Designing a minibinder against an anti-sigma factor antagonist

Our target is an anti-sigma factor antagonist from Eubacteriales.

Target sequence: MLELQTIVKGTDRMIELIGELDIATVDKFKTSVEEARQGATALILNMEKLSFVDSTGVGGLLNVIKSLKNDNIDVKIRNLSAEVYEVFDLLGLPMLLGREVFEQRE

Starting minibinder: NNFFISEAELEALLEKYSIEELKKLAQSFLEAFVSDDDSKWKEFLELLRKYMPDIYEKFEKSDDDDDEDRRLSLAAFLDAIIQAIRLKRARERQ

Co-folded model of the target and the binder:
Amino acid sequence: MLELQTIVKGTDRMIELIGELDIATVDKFKTSVEEARQGATALILNMEKLSFVDSTGVGGLLNVIKSLKNDNIDVKIRNLSAEVYEVFDLLGLPMLLGREVFEQRE
Amino acid sequence: NNFFISEAELEALLEKYSIEELKKLAQSFLEAFVSDDDSKWKEFLELLRKYMPDIYEKFEKSDDDDDEDRRLSLAAFLDAIIQAIRLKRARERQ
């Protein structure tokens, strides 16, 4: 189960991810990003309430972030739990996406 | 559904293979899965066969008609390995 809440402030967007990002929910995530990115120059993925991510969820996230960067939208990930960050680190996401996406201090 | 590997079997595999080998496989899988590129799928499968021939054999015998189902089974297996690594690290920490 994944719920997504988008806060719009001018050209800034913040999407709160609540629940699990996996094969069953990754399409819902992609759709919400496609809606939120319209007119955006910056997009924050707030993962404070993201409890689980698997390899297919990571793949979808990678695809979305690369697409946002290609459109010159500034994308950041915030509030990762240690458990979710460990999955990201194990899969090499900071190297693949650039450490600036995760900020230098979390 | 996940691949039928017990927690004990999974822990034994993790002790046999390095974290670096697992990361290489996982990254190769992610590139193949996202790109939908047959050449990248061949590259991933070659790494899997080289590093984990027992697991490669299981996936080849379990489903021979649908490449998407095979890819999803491999994703479930890699996620089981990630979970086992996290459990191993937590136990070693205390």

Every structure and every effect on binding that follows is a computer prediction, not a measurement.

Variant 1. Here's my read on I82->V with I85->E: probably a large gain in affinity. Both sit on the binder's fifth helix. I82 touches the target's L91, while the smaller valine reaches V87 and L90 as well, and E85 keeps the contact that isoleucine makes with L90. On the binder's second helix, I19, K23 and A26 pick up the target's L90, D89 and L91, respectively. My inference is that the two helices settle more closely around this hydrophobic patch, though we cannot credit either substitution alone. We carry both forward as the current lead.

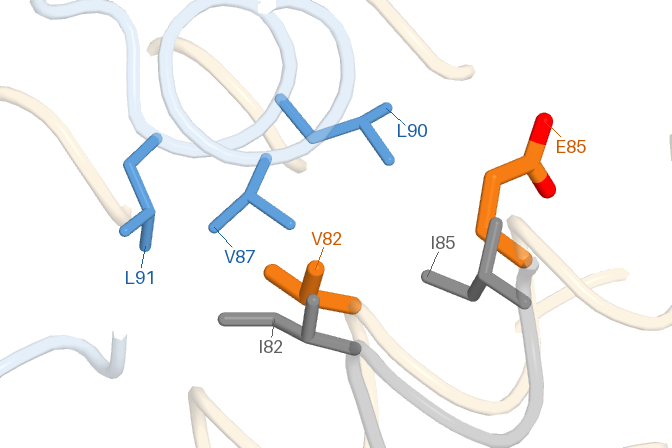
I82->V and I85->E beside the target's V87, L90 and L91, with old side chains in gray, new ones in orange and target residues in blue. Each close-up shows one of several predicted models, with close polar atoms joined by dashes; only those that persist from model to model count as bonds in the text.

Variant 2. On the matter of F29->E with E31->T, predicted binding suffers badly. In the current lead, E31 lies against the target's L96, and F29, also on the second helix, has no lasting contact with the target. The variant cannot be placed reliably, so we have no new contacts to read. Trading an aromatic ring for a charge may disturb the binder's own core, and threonine is a poor helix former. We keep neither.

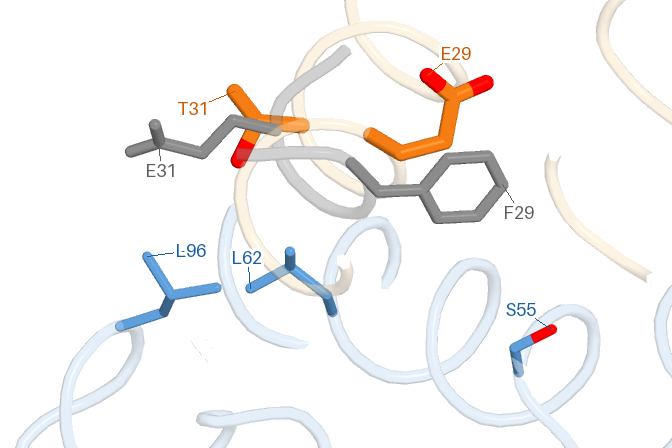
E31->T and F29->E laid onto the earlier design's pose, with the target's S55, L62 and L96.

Variant 3. The L72->I, E85->F variant looks, in the model, like a much worse binder than the current lead. Both fifth-helix positions keep their partners, 72 with the target's I23 and 85 with its L90, and the binder's R86 even gains a salt bridge to the target's E83. But the binder's I19, A26 and Q27 lose the target's L90, L91 and L96. Perhaps the new side chains shift how the second helix sits. The current lead stays.

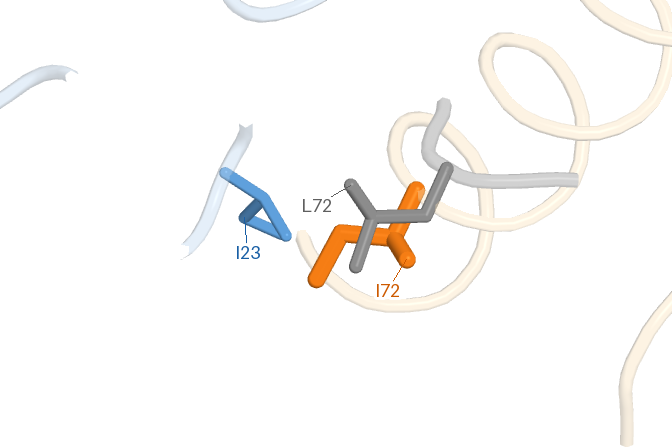
L72->I next to the target's I23.

Variant 4. Per the model, Q27->F with V82->M probably lowers affinity sharply. Q27, on the second helix, rests against the target's G92, M95 and L96, and V82 nestles among its V87, L90 and L91. With both enlarged, no dependable binding mode emerges. Hydrophobic side chains sound suitable for such a surface, but there may be too little room for one or both of these. We drop the pair.

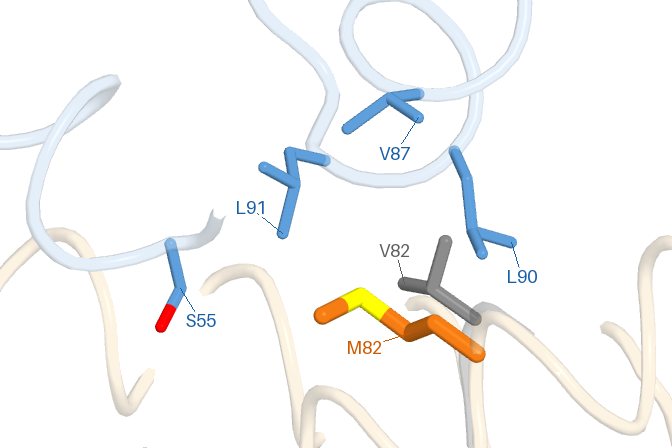
V82->M among the target's S55, V87, L90 and L91.

Variant 5. Judged against the current lead, the E31->L, L72->R variant's predicted hold on the target is looser. Leucine at 31 touches the target's L96, just as glutamate does, so it finds no new partner. At 72, leucine sits against the target's I23, whereas arginine only grazes it. Giving up that hydrophobic contact is a plausible cost, although the two substitutions are not tested apart. Neither goes forward.

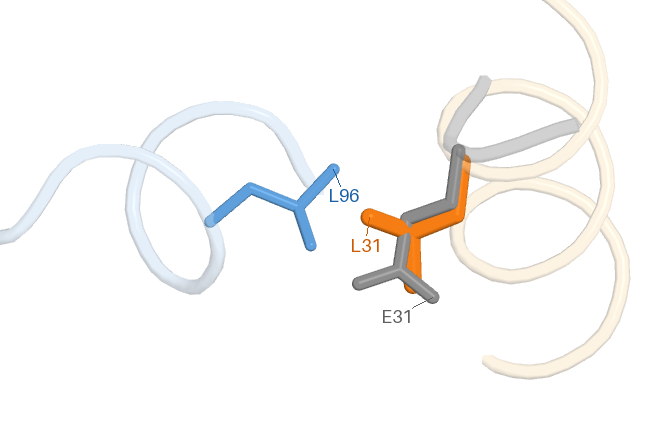
E31->L beside the target's L96.

Variant 6. Once L30->S and F33->L are in the sequence, affinity is expected to be far lower. These positions lie on the second helix's binding face, where L30 meets the target's V58, L91 and L96, and F33 covers its T56 and G59. The model finds no convincing complex for the variant. A small, polar serine would leave those hydrophobic residues poorly covered, which makes it my main suspect, but the change at 33 may contribute. The current lead stands.

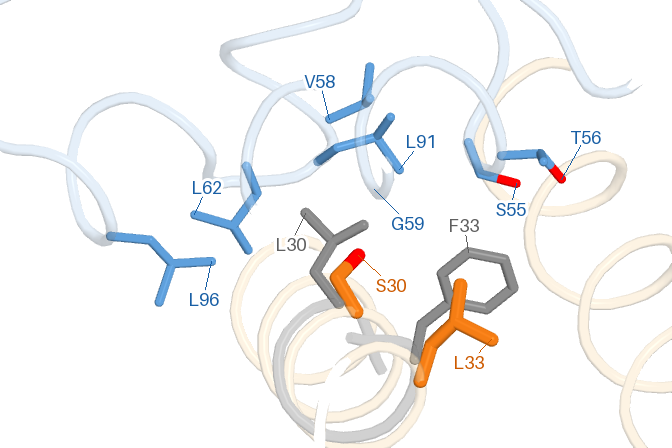
L30->S and F33->L laid onto the earlier design's pose, with the target's T56, V58, G59, L91 and L96 among the residues drawn.

Variant 7. Here's my read on K23->M with R86->L: probably a large loss in affinity. The binder's K23 forms a salt bridge with the target's D89, and its R86 forms one with the target's E86. Both also lie against the target's L90, and R86 against V87 too. Methionine and leucine offer hydrocarbon without the charge, and the variant's placement becomes uncertain. I infer that this acidic stretch of the target favors positive partners. We keep the original residues.

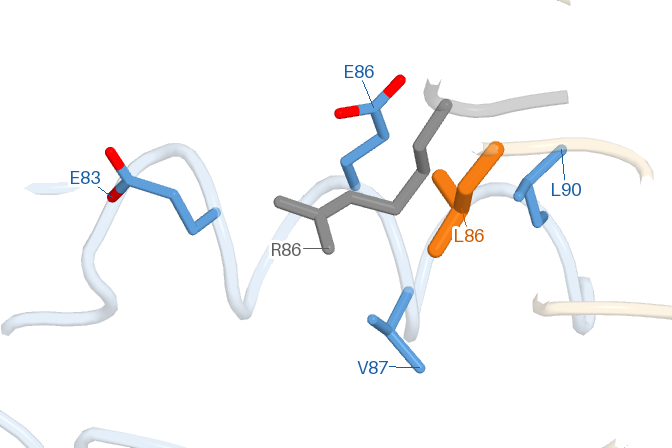
R86->L near the target's E83, E86, V87 and L90.

Variant 8. On the matter of K23->L with R89->Q, modelled binding falls steeply. Again we remove the lysine that pairs with the target's D89, this time along with the fifth-helix arginine that shares the target's E86 with the binder's R86. Neither replacement can form a salt bridge, and no trustworthy arrangement is found. Lost charge pairing is a reasonable explanation, but we cannot say how much each position matters. The current lead is unchanged.

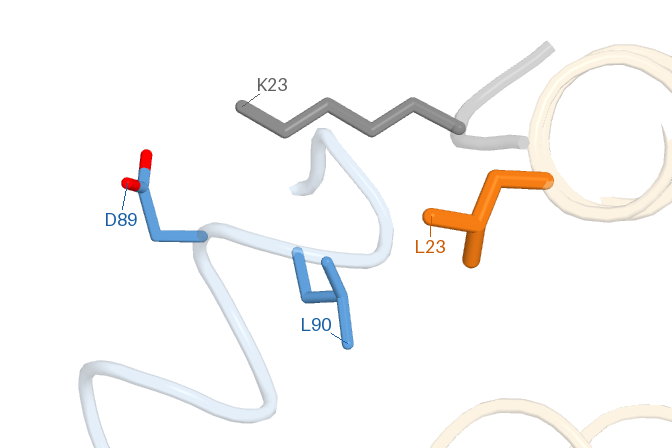
K23->L beside the target's D89 and L90.

Variant 9. The K23->I variant looks like a far weaker predicted binder than the current lead. Here we have one substitution alone, and it is enough to leave the model unsure where the binder sits. Lysine lays its long, flexible chain along the target's L90 and presents its charge to D89. Isoleucine is shorter, branched near the backbone and neutral, so both shape and charge could be at issue. K23 stays.

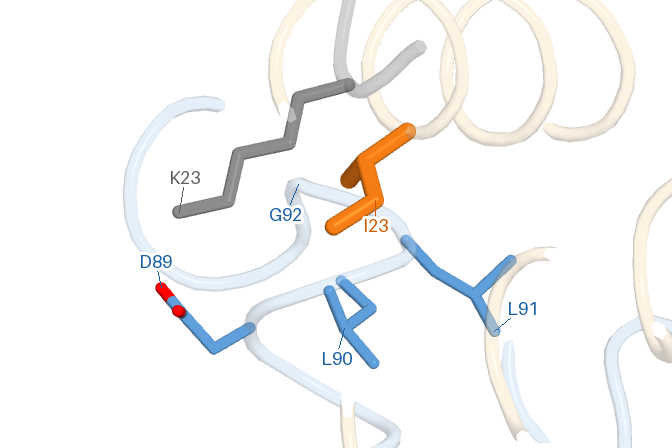
K23->I laid onto the earlier design's pose, with the target's D89, L90, L91 and G92.

Variant 10. Per the model, L47->T with L78->I probably boosts affinity for the target. Position 47, on the third helix, has no persistent target contact before or after. On the fifth helix, L78 has none either, while isoleucine just brushes the target's S55 and L91. That is little to explain a gain, and an adjustment within the binder's own packing is only a guess. Both substitutions join the current lead.

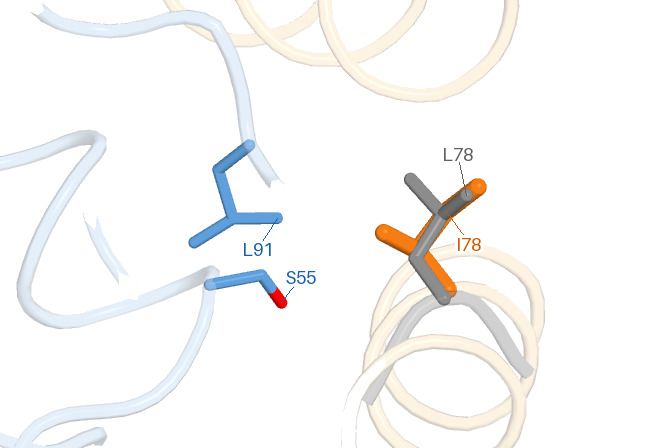
L78->I near the target's S55 and L91.

Variant 11. Judged against the current lead, the D79->H variant's computed hold is much looser. D79, on the fifth helix, lies close to the target's D54, so you might expect removing its negative charge to help. But it also hydrogen-bonds to both the side chain and the backbone of the target's S55, at the start of a helix, where aspartate makes a good partner for exposed backbone amides. With histidine, there is no reliable docking. Those hydrogen bonds appear to outweigh the repulsion, and we retain D79.

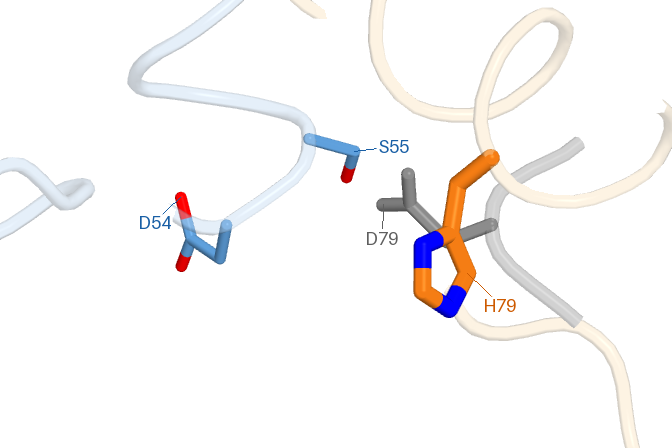
D79->H beside the target's D54 and S55.

Variant 12. Once F33->M is in the sequence, predicted affinity is higher. Methionine touches the same target residues as phenylalanine, T56 and G59, so the contacts alone don't explain the improvement. Glycine leaves a shallow hollow on the target's helix, and a flexible side chain may follow that surface better than a rigid ring. This substitution is tested alone, so it earns the credit and enters the current lead.

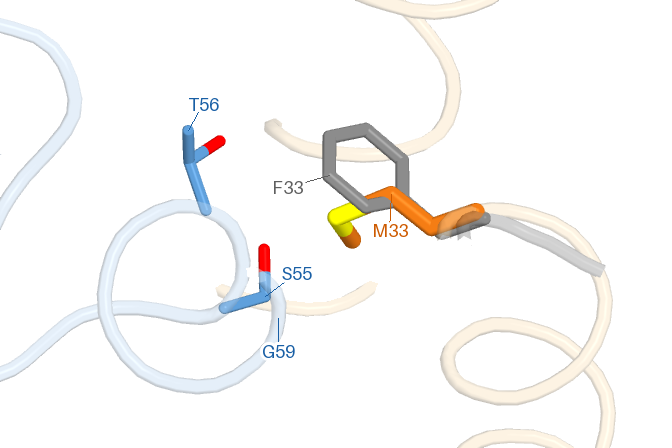
F33->M against the target's S55, T56 and G59.

Variant 13. Here's my read on K40->F with A84->V: probably a large drop in affinity. Position 40 is on the third helix and 84 on the fifth, and neither makes a sustained contact with the target in either design. The interface therefore offers no explanation. The new hydrophobic bulk could disturb the fold that holds the binding helices in place, but that is speculation. We leave both out.

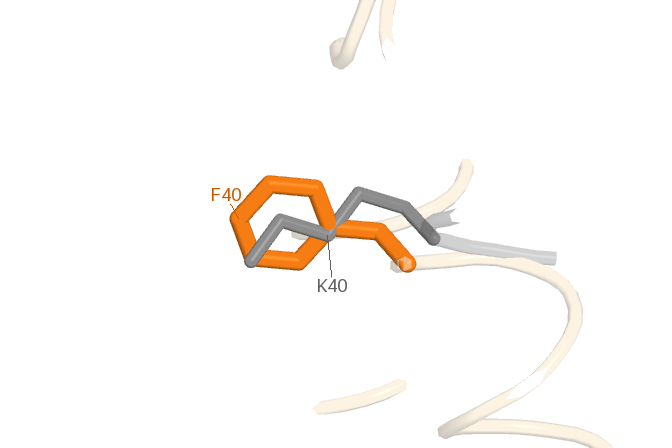
K40->F, with no target residue close enough to be drawn.

Variant 14. On the matter of A75->I with R86->Q, predicted binding suffers. At 75, on the fifth helix, isoleucine only skims the target's S55 and T56, as alanine does. Glutamine at 86 still touches the target's E86 and hydrogen-bonds to it and to the backbone of E83. Gone, however, are arginine's salt bridge and its contacts with the target's V87 and L90. Neutral hydrogen bonds seem an incomplete replacement, though I75 may share the blame. We stay with the current lead.

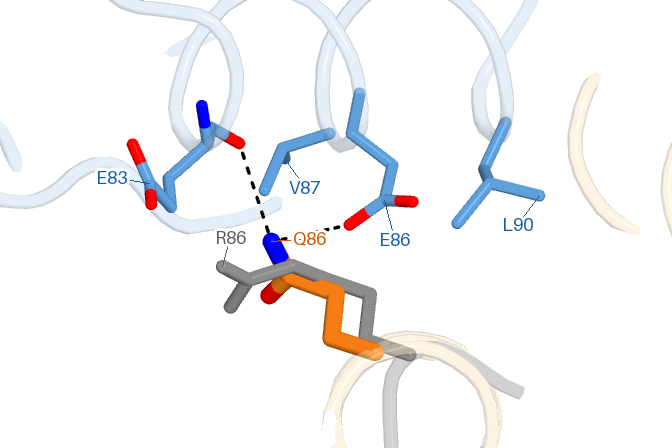
R86->Q among the target's E83, E86, V87 and L90.

Variant 15. The K23->E, V82->I variant looks, by prediction, like a worse binder than the current lead. E23 still touches the target's L90 but loses D89, whose charge it now shares. I82 keeps the target's V87 and L91 and gives up L90. The binder's I19 and A26 lose their contacts, Q27 moves from the target's L96 toward L91 and G92, and R93 gains a salt bridge to the target's E86. Notice that a complex is still modelled without the lysine, so the missing salt bridge may not fully explain the uncertain placements with hydrophobic residues at 23. We adopt neither substitution.

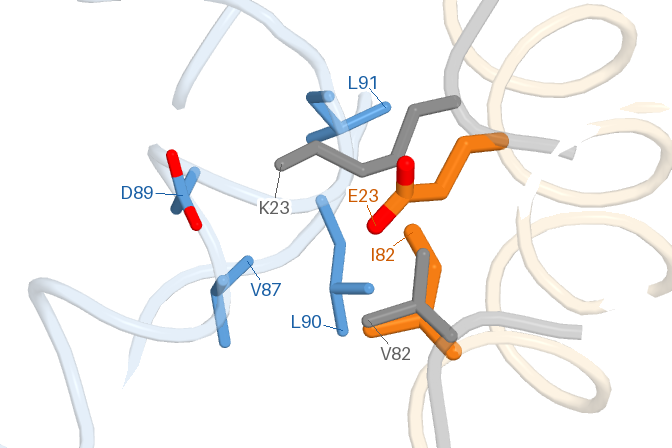
V82->I and K23->E with the target's V87, D89, L90 and L91.

Variant 16. Per the model, K23->E with F29->A probably lowers affinity a great deal. E23 makes only glancing contact with the target's D89 and L90, and alanine loses F29's light touch on its S55. The binder's Q27 and I78 gain contact with the target's L91, and I78 with S55, but A26 and L30 lose L91, and I19 loses L90. Charge reversal and a possible cavity beneath the second helix could both contribute. The current lead remains.

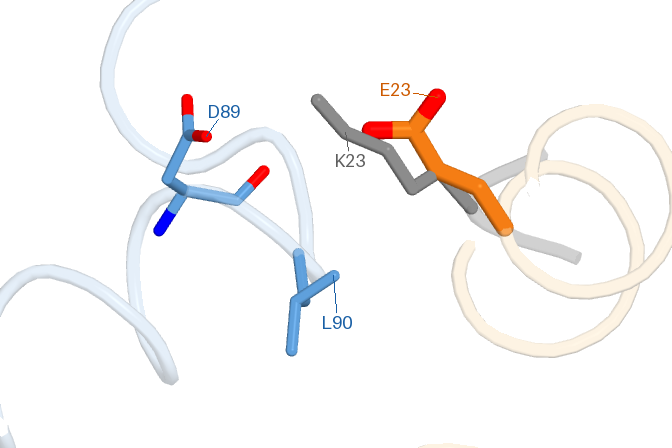
K23->E beside the target's D89 and L90.

The best design overall is variant 12, carrying F33->M, L47->T, L78->I, I82->V and I85->E. It is predicted to bind far better than the starting design, and its modelled interface is a confident one.

Final sequence: NNFFISEAELEALLEKYSIEELKKLAQSFLEAMVSDDDSKWKEFLETLRKYMPDIYEKFEKSDDDDDEDRRLSLAAFIDAIVQAERLKRARERQ

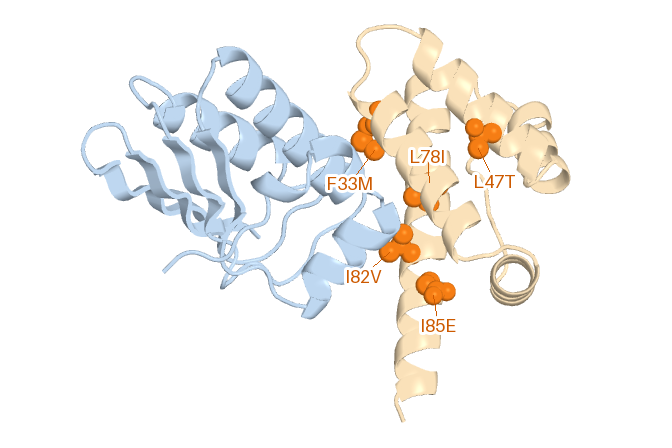
The whole final complex, with the target in pale blue, the binder in pale orange and the side chains that differ from the start as orange spheres.

So what does this target want? The predictions favor close hydrophobic coverage of its V58, V87, L90, L91 and L96 by the binder's second and fifth helices, with leucine at 30 and compact valine at 82. Around these, the binder's I19, A26, Q27, E31 and E85 complete the patch, while V34 meets the target's G59, L62 and N63. Over the target's T56 and G59, flexible methionine at 33 is preferred to phenylalanine.

At the edges, the predictions favor long, positive side chains: K23 for the target's D89, and R86 and R89 for its E86. They also favor aspartate at 79, hydrogen-bonding to the target's S55 despite the nearby D54.

The clearest things to avoid are isoleucine at 23 and histidine at 79, each a large predicted loss by itself. Paired substitutions also argue, less directly, against neutralizing the arginines, adding bulk at 27 or 82, making 30 small and polar, or replacing F29. Even positions away from the target deserve care, since changes there can also lower predicted affinity.